The target is the antitoxin Xre/MbcA/ParS-like toxin-binding domain-containing protein.

Target sequence: MERKTYERFVEDLKRSATAAGKPIIDPKLFARALSMDLQALAADAHVHRVTLSRAQGTEKLQGFLRDALQVLRVATDINGDFRHALFWFRNEPISTFDYLTPEQLVSEGRTQDLVRYLQSLKAGAAG

Starting antibody Fv, numbered sequentially along each chain: VH: QVQLVQSGAEVKKPGASVKVSCKAFGYTFTNYRIHWVRQAPGQGLEWVGWIDFGSGVTNYAQKFQGRVTMTRDTSISTAYMELSRLRSDDTAVYYCARSELLAYFFAIWGQGTMVTVSS VL: DIQMTQSPSSVSASVGDRVTIACRASESGLSILNWYQQRPGKAPQLLIYAADNLESGVPSRFSGSGSGTDFTLTINSLQPEDFATYYCQQWQGRQATFGGGTKLEIK

Computed backbone of the complex, before any changes:
């Protein structure tokens, strides 16, 4: 199986959306990469499932996708491994955020709090 | 270098409890996890669970839920695993291992503690 | 529970040989797969993390590959100190699972 880097992952998502006209992030390719079912993605983005196929450019959906990619980029910068960042995003309950996962935090609109947390880990790792 | 040093061997009777310690030496932060992994004689490795050393949050393998308790004392850089209601098939070497936050591998291992359960 | 099937369970090889060990997960999905070496009487040591990343200080004759459900560890130019048992280990969700192990015996 071919391993994807963060940069290739983002480029694949944008290329698909550009082929559909407007530059947007493809939600179905995003869900596939994270092993999410489409109902879960819709719930995360607070949209109806049909939005994922018929209204992909909706700001609610695209806002969630952009925020998730921002968190994934920062996490990848910390550990240097995009696959670790993907796994962490889906699976890591964070105690300082009431044991919400990064996915749940982005879904709840707390992306900037999470980014600041990640940046504090990066600064603390230097010593 | 970071090192993990574990408490000595234990002999217990069925129905008893055992508490194994794992002390970190060298420079350490508190933002890591201590995992416990056991190995019965002549057998493979079995993950028991982890404790987040900074927060004290725990996560146990399903098999051990209800019998294992993991704790830590940050003032002496020591993690503990207590296994209750021991039975003969709990006889194993119990290892502690460390992982960094956002890392999902066991980079540093203790030397192991033999726990023997016999009547 | 996620099952890890590791094969072969044992192998005998000569110094200088190439050895390949396989690990198969019972389910696909987002996961992390690692490889450990355990020499007789010693604690395990990390060799490979996230399928193909060589741990610092591990000789370059070790390599990992694979994705999805199928992963391999390869040892090029086998050395006497490579006599050990090798374990794969997977993370799925919040649970870790080890493979059954592969005992490598040097002829």
């Amino acid at each position: 199986m071919e391993r994807k880097t963060y940069e290739r992952f983002v480029e694949d998502l944008k290329r698909s959306a550009t082929a559909a006209g407007k530059p947007i992030i493809d939600p179905k390719l995003f869900a596939r990469a994270l092993s999410m079912d489409l109902q879960a993605l819709a719930a995360d983005a607070h949209v109806h499932r049909v939005t994922l196929s018929r209204a992909q450019g909706t700001e609610k959906l695209q806002g969630f996708l952009r925020d998730a990619l921002q968190v994934l980029r920062v996490a990848t910068d910390i550990n240097g491994d995009f696959r670790h960042a993907l796994f962490w995003f889906r699976n890591e309950p964070i105690s300082t955020f009431d044991y919400l996962t990064p996915e749940q935090l982005v879904s709840e609109g707390r992306t900037q709090d999470l980014v600041r947390y990640l940046q504090s880990l990066k600064a603390g790792a230097a010593g | 270098q970071v090192q993990l040093v574990q408490s000595g061997a234990e002999v217990k009777k069925p129905g008893a409890s055992v508490k194994v310690s794992c002390k970190a030496f060298g420079y350490t932060f508190t933002n890591y996890r201590i995992h416990w992994v056991r190995q019965a004689p002549g057998q493979g490795l079995e993950w028991v669970g982890w404790i987040d050393f900074g927060s004290g949050v725990t996560n146990y393998a399903q098999k051990f839920q209800g019998r294992v308790t993991m704790t830590r004392d940050t003032s002496i850089s020591t993690a503990y695993m207590e296994l209750s209601r021991l039975r003969s098939d709990d006889t194993a070497v119990y290892y502690c291992a460390r992982s960094e936050l956002l890392a999902y591998f066991f980079a540093i291992w203790g030397q192991g503690t033999m726990v023997t359960v016999s009547s | 529970d996620i099952q890890m099937t590791q094969s072969p369970s044992s192998v005998s090889a000569s110094v200088g040989d190439r050895v390949t060990i396989a690990c198969r997960a019972s389910e696909s999905g987002l996961s992390i797969l690692n490889w450990y070496q355990q020499r007789p009487g010693k604690a395990p040591q990390l060799l490979i993390y996230a399928a193909d990343n060589l741990e610092s200080g591990v000789p370059s004759r070790f390599s990992g590959s694979g994705s999805g459900t199928d992963f391999t560890l390869t040892i090029n130019s086998l050395q006497p100190e490579d006599f050990a048992t090798y374990y794969c280990q997977q993370w799925q969700g919040r649970q870790a699972t080890f493979g059954g192990g592969t005992k490598l015996e040097i002829k």

All structures and binding effects described here are computed predictions, not experimental measurements.

## Round 1: VH 103

VH alanine 103, in CDR-H3, changes to lysine. The alanine only grazes target His84. Introduced into the starting design, the substitution produces a large predicted gain in binding, and the variant becomes the running best.

VH Lys103 lies against target Asn79. Its long side chain probably reaches a part of the helical surface that a methyl group cannot. No salt bridge appears, so the contacts point to reach more than charge.

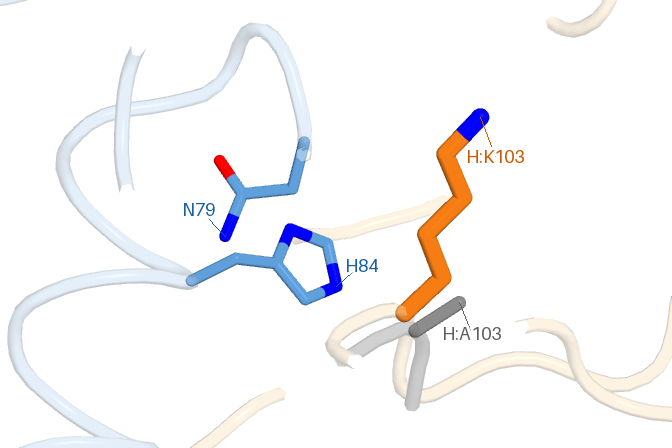
VH alanine 103 to lysine beside target Asn79 and His84, with the old side chain gray, the new one orange and target residues blue. Throughout, dashed lines are the polar contacts of just the one model drawn; the discussion ignores those that don't recur across predictions.

## Round 2: VH 29, 31 and 104 with VL 94

VH phenylalanine 29 changes to serine, VH asparagine 31 to aspartate, VH tyrosine 104 to phenylalanine and VL arginine 94 to valine. VH Phe29 has no stable partner, VH Asn31 brushes target Leu121, and VL Arg94 rests on target Pro93. VH Tyr104, in CDR-H3, sits among target His84, Phe87 and Trp88, hydrogen-bonding to Glu92 and, through backbone, to His84. Under these substitutions, predicted affinity goes down sharply.

VH Phe104 keeps the aromatic packing but loses the hydrogen bonds, and VL Val94 only skims target residues 91 to 93. The missing tyrosine hydroxyl is a plausible cause, though it is not tested alone.

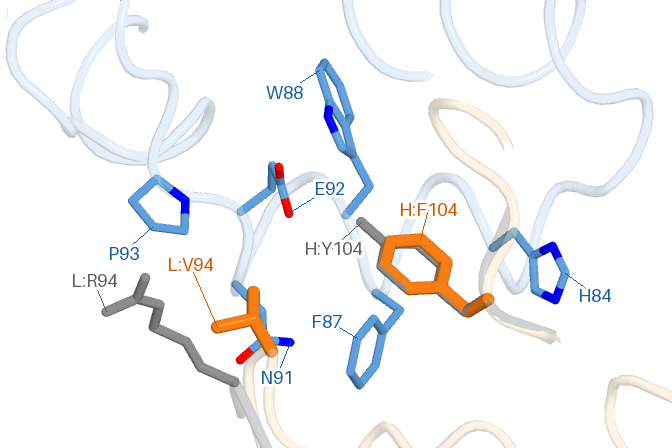
VH tyrosine 104 to phenylalanine and VL arginine 94 to valine, with target His84, Phe87, Trp88, Glu92 and Pro93.

## Round 3: VL 29

VL glycine 29, in CDR-L1, changes to tyrosine. The glycine makes faint contact with target Ser35. Following the substitution, the binder is expected to hold the target less tightly than the running best.

The new ring finds no lasting partner, and the contacts do not explain the loss. Glycine may permit a loop conformation that tyrosine disfavors.

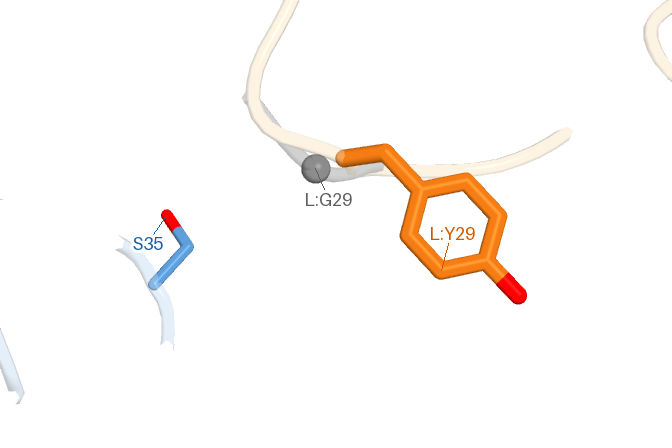
VL glycine 29 to tyrosine, with target Ser35.

## Round 4: VL 50 and 92

VL alanine 50, in CDR-L2, changes to tryptophan, and VL glutamine 92, in CDR-L3, to methionine. The alanine has a backbone hydrogen bond with target Arg83, while the glutamine grazes target Phe87. Introduced into the running best, the pair produces a loss in modelled binding.

VL Trp50 meets target Asn79, Asp81 and His84 but gives up the bond to Arg83, and VL Met92 stays peripheral. VH Leu101 loses target Leu121, while VH Leu102 trades target Ala75 and Asn79 contacts for His84 and Glu92. The bulky indole may be shifting how CDR-H3 sits.

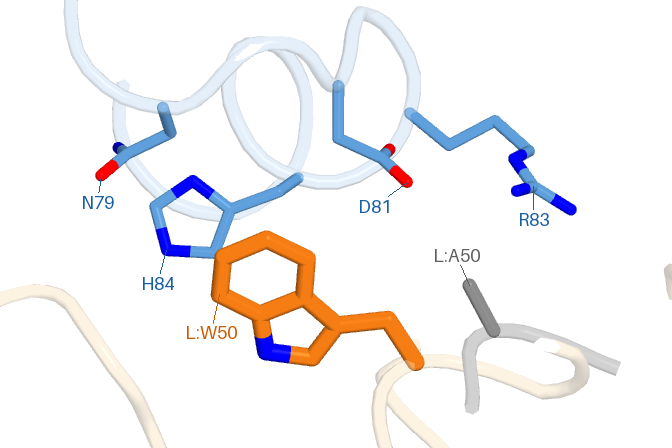
VL alanine 50 to tryptophan, with target Asn79, Asp81, Arg83 and His84.

## Round 5: VL 32

VL isoleucine 32, in CDR-L1, changes to tyrosine. The isoleucine nestles against target Arg83, His84 and Phe87. Under this substitution, computed affinity falls steeply.

The variant cannot be placed reliably on the target, so its contacts are unknown. A compact, branched side chain may fit this helix face better than a flat ring with a polar tip.

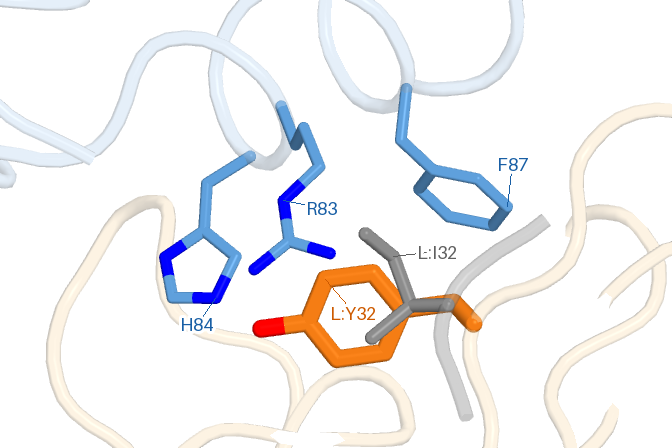
VL isoleucine 32 to tyrosine, with target Arg83, His84 and Phe87.

## Round 6: VL 53 and 93

VL asparagine 53, in CDR-L2, changes to serine, and VL glycine 93, in CDR-L3, to glutamate. The asparagine lies against target Arg3 and hydrogen-bonds to it, while the glycine brushes target Phe87 and Asn91. Following these substitutions, the binder is predicted to bind more tightly, and both are carried forward.

VL Ser53 now hydrogen-bonds to target Arg83, whereas VL Glu93 remains marginal. Nearby, VL Ile32 loses its packing with that arginine, and VH Leu102 moves from target Ala75 to Ile78. Redirecting a polar contact to the central helix may help, but neither substitution is isolated.

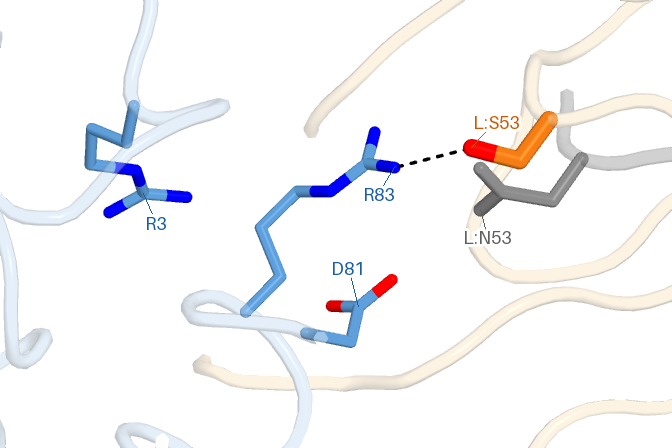
VL asparagine 53 to serine, with target Arg3, Asp81 and Arg83.

## Round 7: VH 33, 57 and 105 with VL 93

VH arginine 33 changes to lysine, VH valine 57 to alanine, VH phenylalanine 105 to methionine and VL glutamate 93 to lysine. The arginine forms a salt bridge with target Glu92, and the phenylalanine leans on target His84. The valine skims target Ser95 and Tyr99, and the glutamate target Phe87 and Asn91. Introduced into the running best, the set produces a predicted gain in binding, and all four are kept.

VH Lys33 preserves the salt bridge, VH Ala57 settles against target Tyr99, VH Met105 eases away from target His84, and VL Lys93 stays at the rim. Elsewhere, VH Phe29 reaches target Ala126, VH Leu101 meets target Ile78, and VH Asn31 bonds to the backbone of target Leu121. Smaller side chains may let VH seat more closely, though the credit belongs to the group.

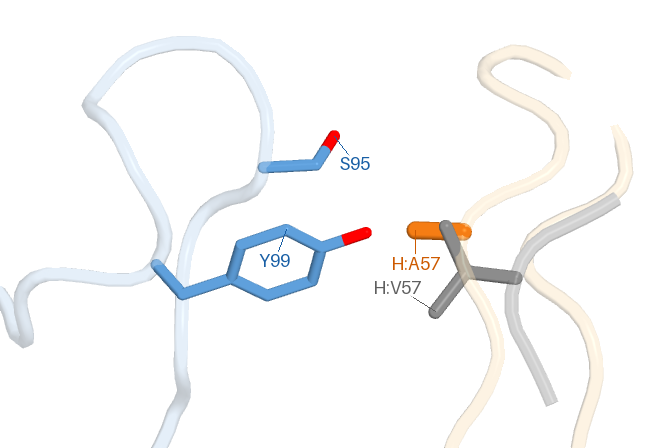
VH valine 57 to alanine, with target Ser95 and Tyr99.

## Round 8: VH 57 with VL 32, 92 and 94

VH alanine 57 changes to tryptophan, VL isoleucine 32 to serine, VL glutamine 92 to leucine and VL arginine 94 to tryptophan. On the target, the alanine contacts Tyr99, the isoleucine spans Arg83, His84 and Phe87, the glutamine grazes Phe87, and the arginine rests on Pro93. Under these substitutions, modelled affinity drops far below that of the running best.

Both tryptophans contact target Pro93, and VL Trp94 bonds to the backbone of target Asn91. However, VL Ser32 retains only target Phe87, and CDR-H1 loses contacts near the target's C terminus. Additions at the edge apparently fail to repay these losses.

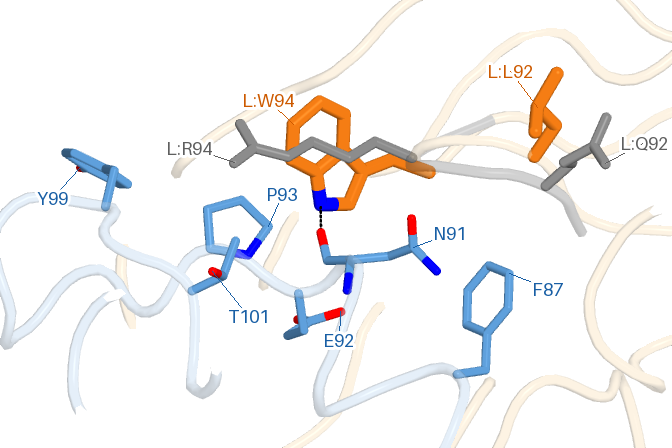
VL arginine 94 to tryptophan and VL glutamine 92 to leucine, with target Phe87, Asn91, Glu92 and Pro93.

## Round 9: VL 92

VL glutamine 92, in light contact with target Phe87, changes to methionine, this time alone. Following the substitution, the binder is expected to bind about as tightly as the running best, which stays in place.

Methionine makes the same glancing contact, and the shifts elsewhere have little net effect. Although the background differs, this suggests that VL Trp50 was the liability in round 4.

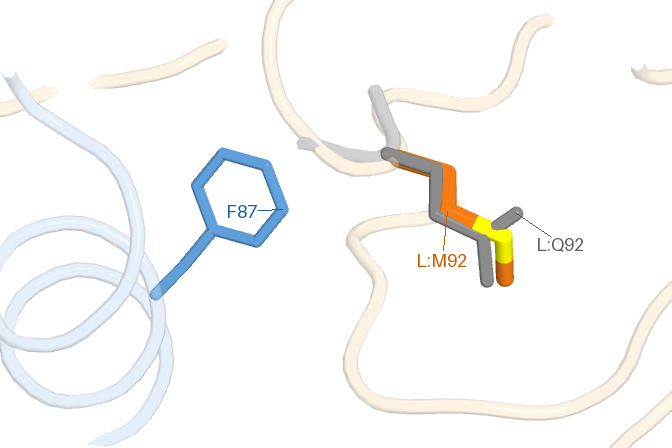
VL glutamine 92 to methionine, with target Phe87.

## Round 10: VH 103 and 104

VH lysine 103 changes to leucine and VH tyrosine 104 to methionine. The lysine lies along target Asn79, while the tyrosine engages target His84, Phe87, Trp88 and Glu92. Introduced into the running best, the pair produces a large loss in computed binding.

No dependable bound arrangement emerges. Methionine offers neither ring nor hydroxyl, so a central anchor is probably removed, but replacing the lysine may also contribute.

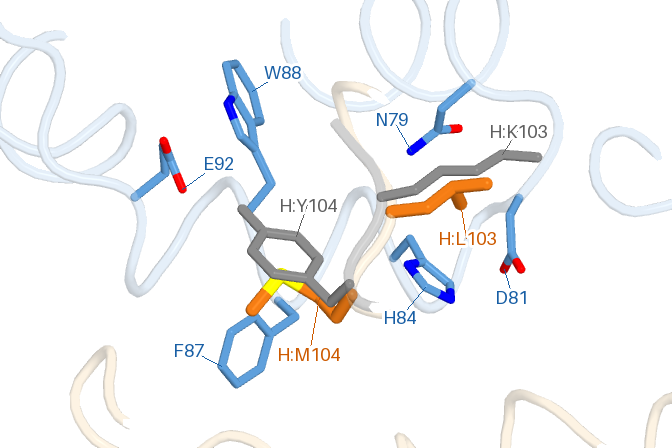
VH tyrosine 104 to methionine and VH lysine 103 to leucine, laid onto the earlier design's pose, with target Asn79, His84, Phe87, Trp88 and Glu92.

## Round 11: VL 91

VL tryptophan 91, in CDR-L3, changes to glutamine. The tryptophan rests against target Phe87. Under this substitution, predicted affinity goes down.

Glutamine still reaches that ring, but VH contacts with target Tyr99, Leu121 and Ala126 are lost. A small polar amide is probably a poorer partner for phenylalanine than a broad indole.

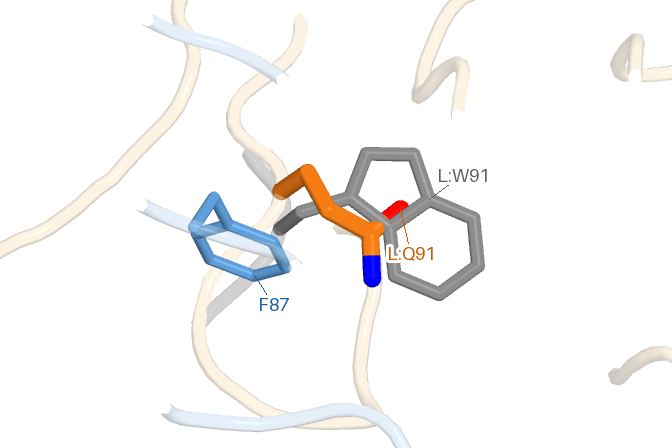
VL tryptophan 91 to glutamine, with target Phe87.

## Round 12: VL 32

VL isoleucine 32, seated against target Arg83, His84 and Phe87, changes to tryptophan. Following the substitution, the binder is predicted to bind less tightly.

Tryptophan keeps the same partners, but nearby VL Leu30 loses its backbone hydrogen bond with target Ser35, perhaps because the loop adjusts around the ring. Since the smaller tyrosine suffers a larger setback in round 5, shape and polarity seem to matter as well as size.

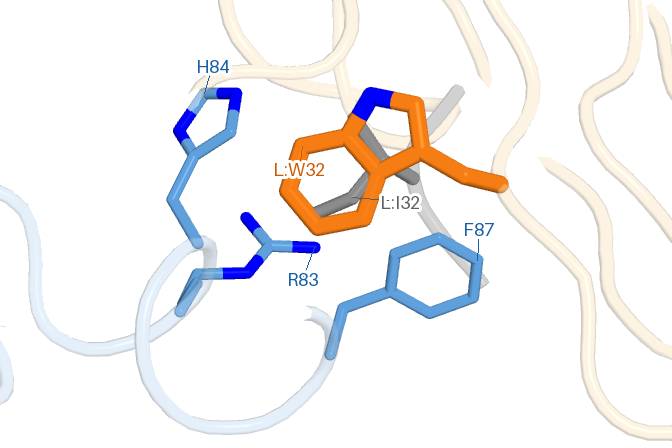
VL isoleucine 32 to tryptophan, with target Arg83, His84 and Phe87.

## Round 13: VH 31 and VL 31

VH asparagine 31 changes to aspartate and VL serine 31 to asparagine. The former hydrogen-bonds to the backbone of target Leu121, and the latter brushes target Phe87. Introduced into the running best, the pair produces essentially no net change in modelled binding and is not kept.

VH Asp31 loses the bond, plausibly because a carboxylate lacks the amide's donor, while VL Asn31 remains peripheral. That bond appears dispensable.

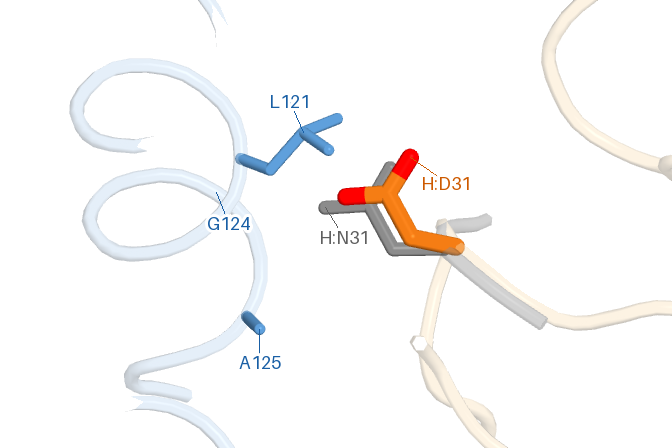
VH asparagine 31 to aspartate, with target Leu121, Gly124 and Ala125.

## Round 14: VH 29 and VL 53

VH phenylalanine 29, in CDR-H1, changes to asparagine, and VL serine 53 to threonine. The phenylalanine covers target Ala125, Ala126 and Gly127, and the serine hydrogen-bonds to target Arg83. Under these substitutions, computed affinity holds roughly steady, and the running best is unchanged.

Threonine, which also carries a hydroxyl, preserves the bond, while VH Asn29 only skims target Gly124 and Ala125. Packing against the very end of the target chain seems to be worth little.

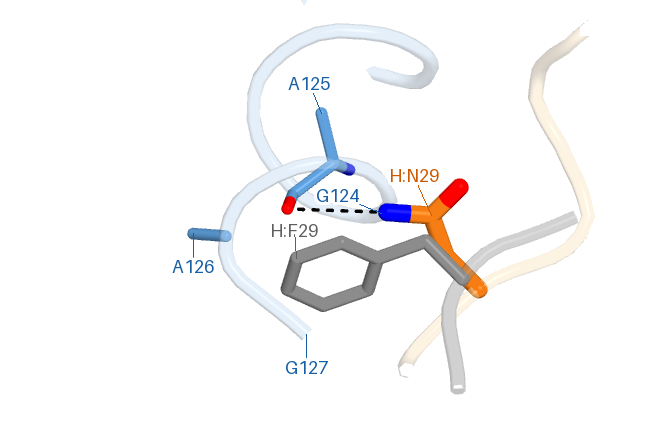
VH phenylalanine 29 to asparagine, with target Gly124, Ala125, Ala126 and Gly127.

## Round 15: VH 101 and 104 with VL 53 and 91

VH leucine 101 changes to valine, VH tyrosine 104 to phenylalanine, VL serine 53 to alanine and VL tryptophan 91 to tyrosine. On the target, the leucine contacts Ile78 and Leu121, the serine bonds to Arg83, and the tryptophan meets Phe87. VH Tyr104 bonds to target His84 and Glu92 from within the aromatic cluster. Following these substitutions, the binder is expected to bind far less tightly.

Both new rings keep their packing partners, but the hydrogen bonds at VH 104 and VL 53 vanish, and VH Val101 falls short of target Ile78. The echo of round 2 suggests that the VH Tyr104 hydroxyl matters, although neither round isolates it.

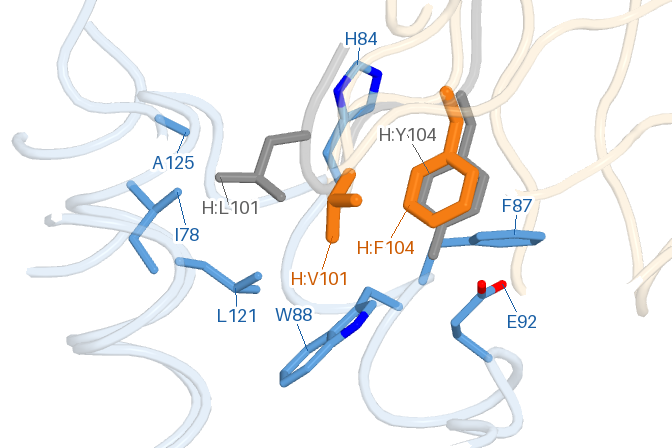
VH tyrosine 104 to phenylalanine and VH leucine 101 to valine, with target Ile78, His84, Phe87, Trp88, Glu92 and Leu121.

## Round 16: VL 92 and 93

VL glutamine 92 changes to arginine and VL lysine 93 to glycine. Both original residues graze target Phe87, and the lysine also brushes target Asn91. Introduced into the running best, the pair leaves predicted binding about the same and is not adopted.

The contacts remain just as faint, suggesting that these side chains contribute little to recognition.

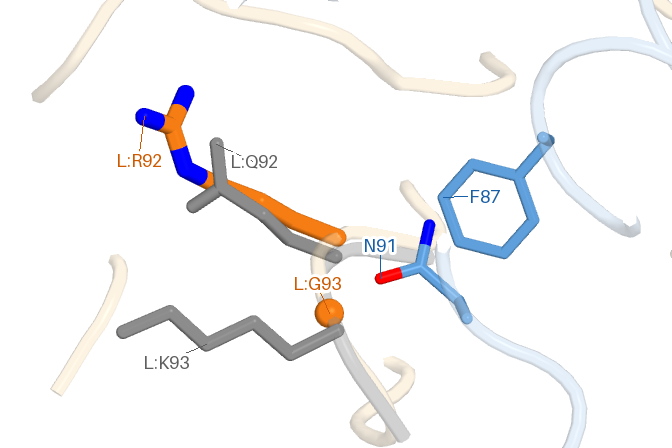
VL lysine 93 to glycine and VL glutamine 92 to arginine, with target Phe87 and Asn91.

## What the predictions favor

The overall best is the round 7 design, with a confidently modelled interface and predicted binding far better than the start. It carries Lys33, Ala57, Lys103 and Met105 in VH, and Ser53 and Lys93 in VL.

Final sequence: VH: QVQLVQSGAEVKKPGASVKVSCKAFGYTFTNYKIHWVRQAPGQGLEWVGWIDFGSGATNYAQKFQGRVTMTRDTSISTAYMELSRLRSDDTAVYYCARSELLKYMFAIWGQGTMVTVSS VL: DIQMTQSPSSVSASVGDRVTIACRASESGLSILNWYQQRPGKAPQLLIYAADSLESGVPSRFSGSGSGTDFTLTINSLQPEDFATYYCQQWQKRQATFGGGTKLEIK

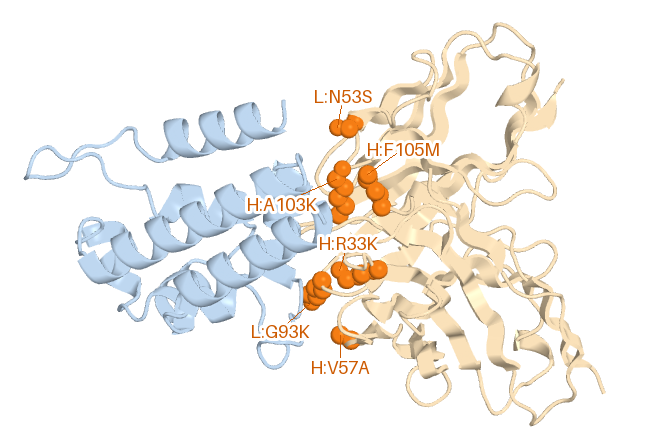
The whole final complex, with the target pale blue, the binder pale orange and side chains that differ from the start as orange spheres.

The predictions favor a binder centered on target His84, Phe87 and Trp88. That surface is best served by tyrosine at VH 104, which also bonds to target Glu92, a branched aliphatic isoleucine at VL 32 and a broad aromatic ring at VL 91. Lysine at VH 103, reaching target Asn79, gives the clearest individual gain.

Grouped substitutions lend more tentative support to a small hydroxyl side chain at VL 53 for target Arg83, alanine at VH 57 for target Tyr99 and leucine at VH 101 for target Ile78 and Leu121. Either lysine or arginine at VH 33 pairs with target Glu92.

The predictions tolerate variation at VH 29 and 31 and at VL 31, 92 and 93. They disfavor large rings at VL 29, 32 and probably 50, and designs that give up central packing or the hydrogen bonds of VH Tyr104.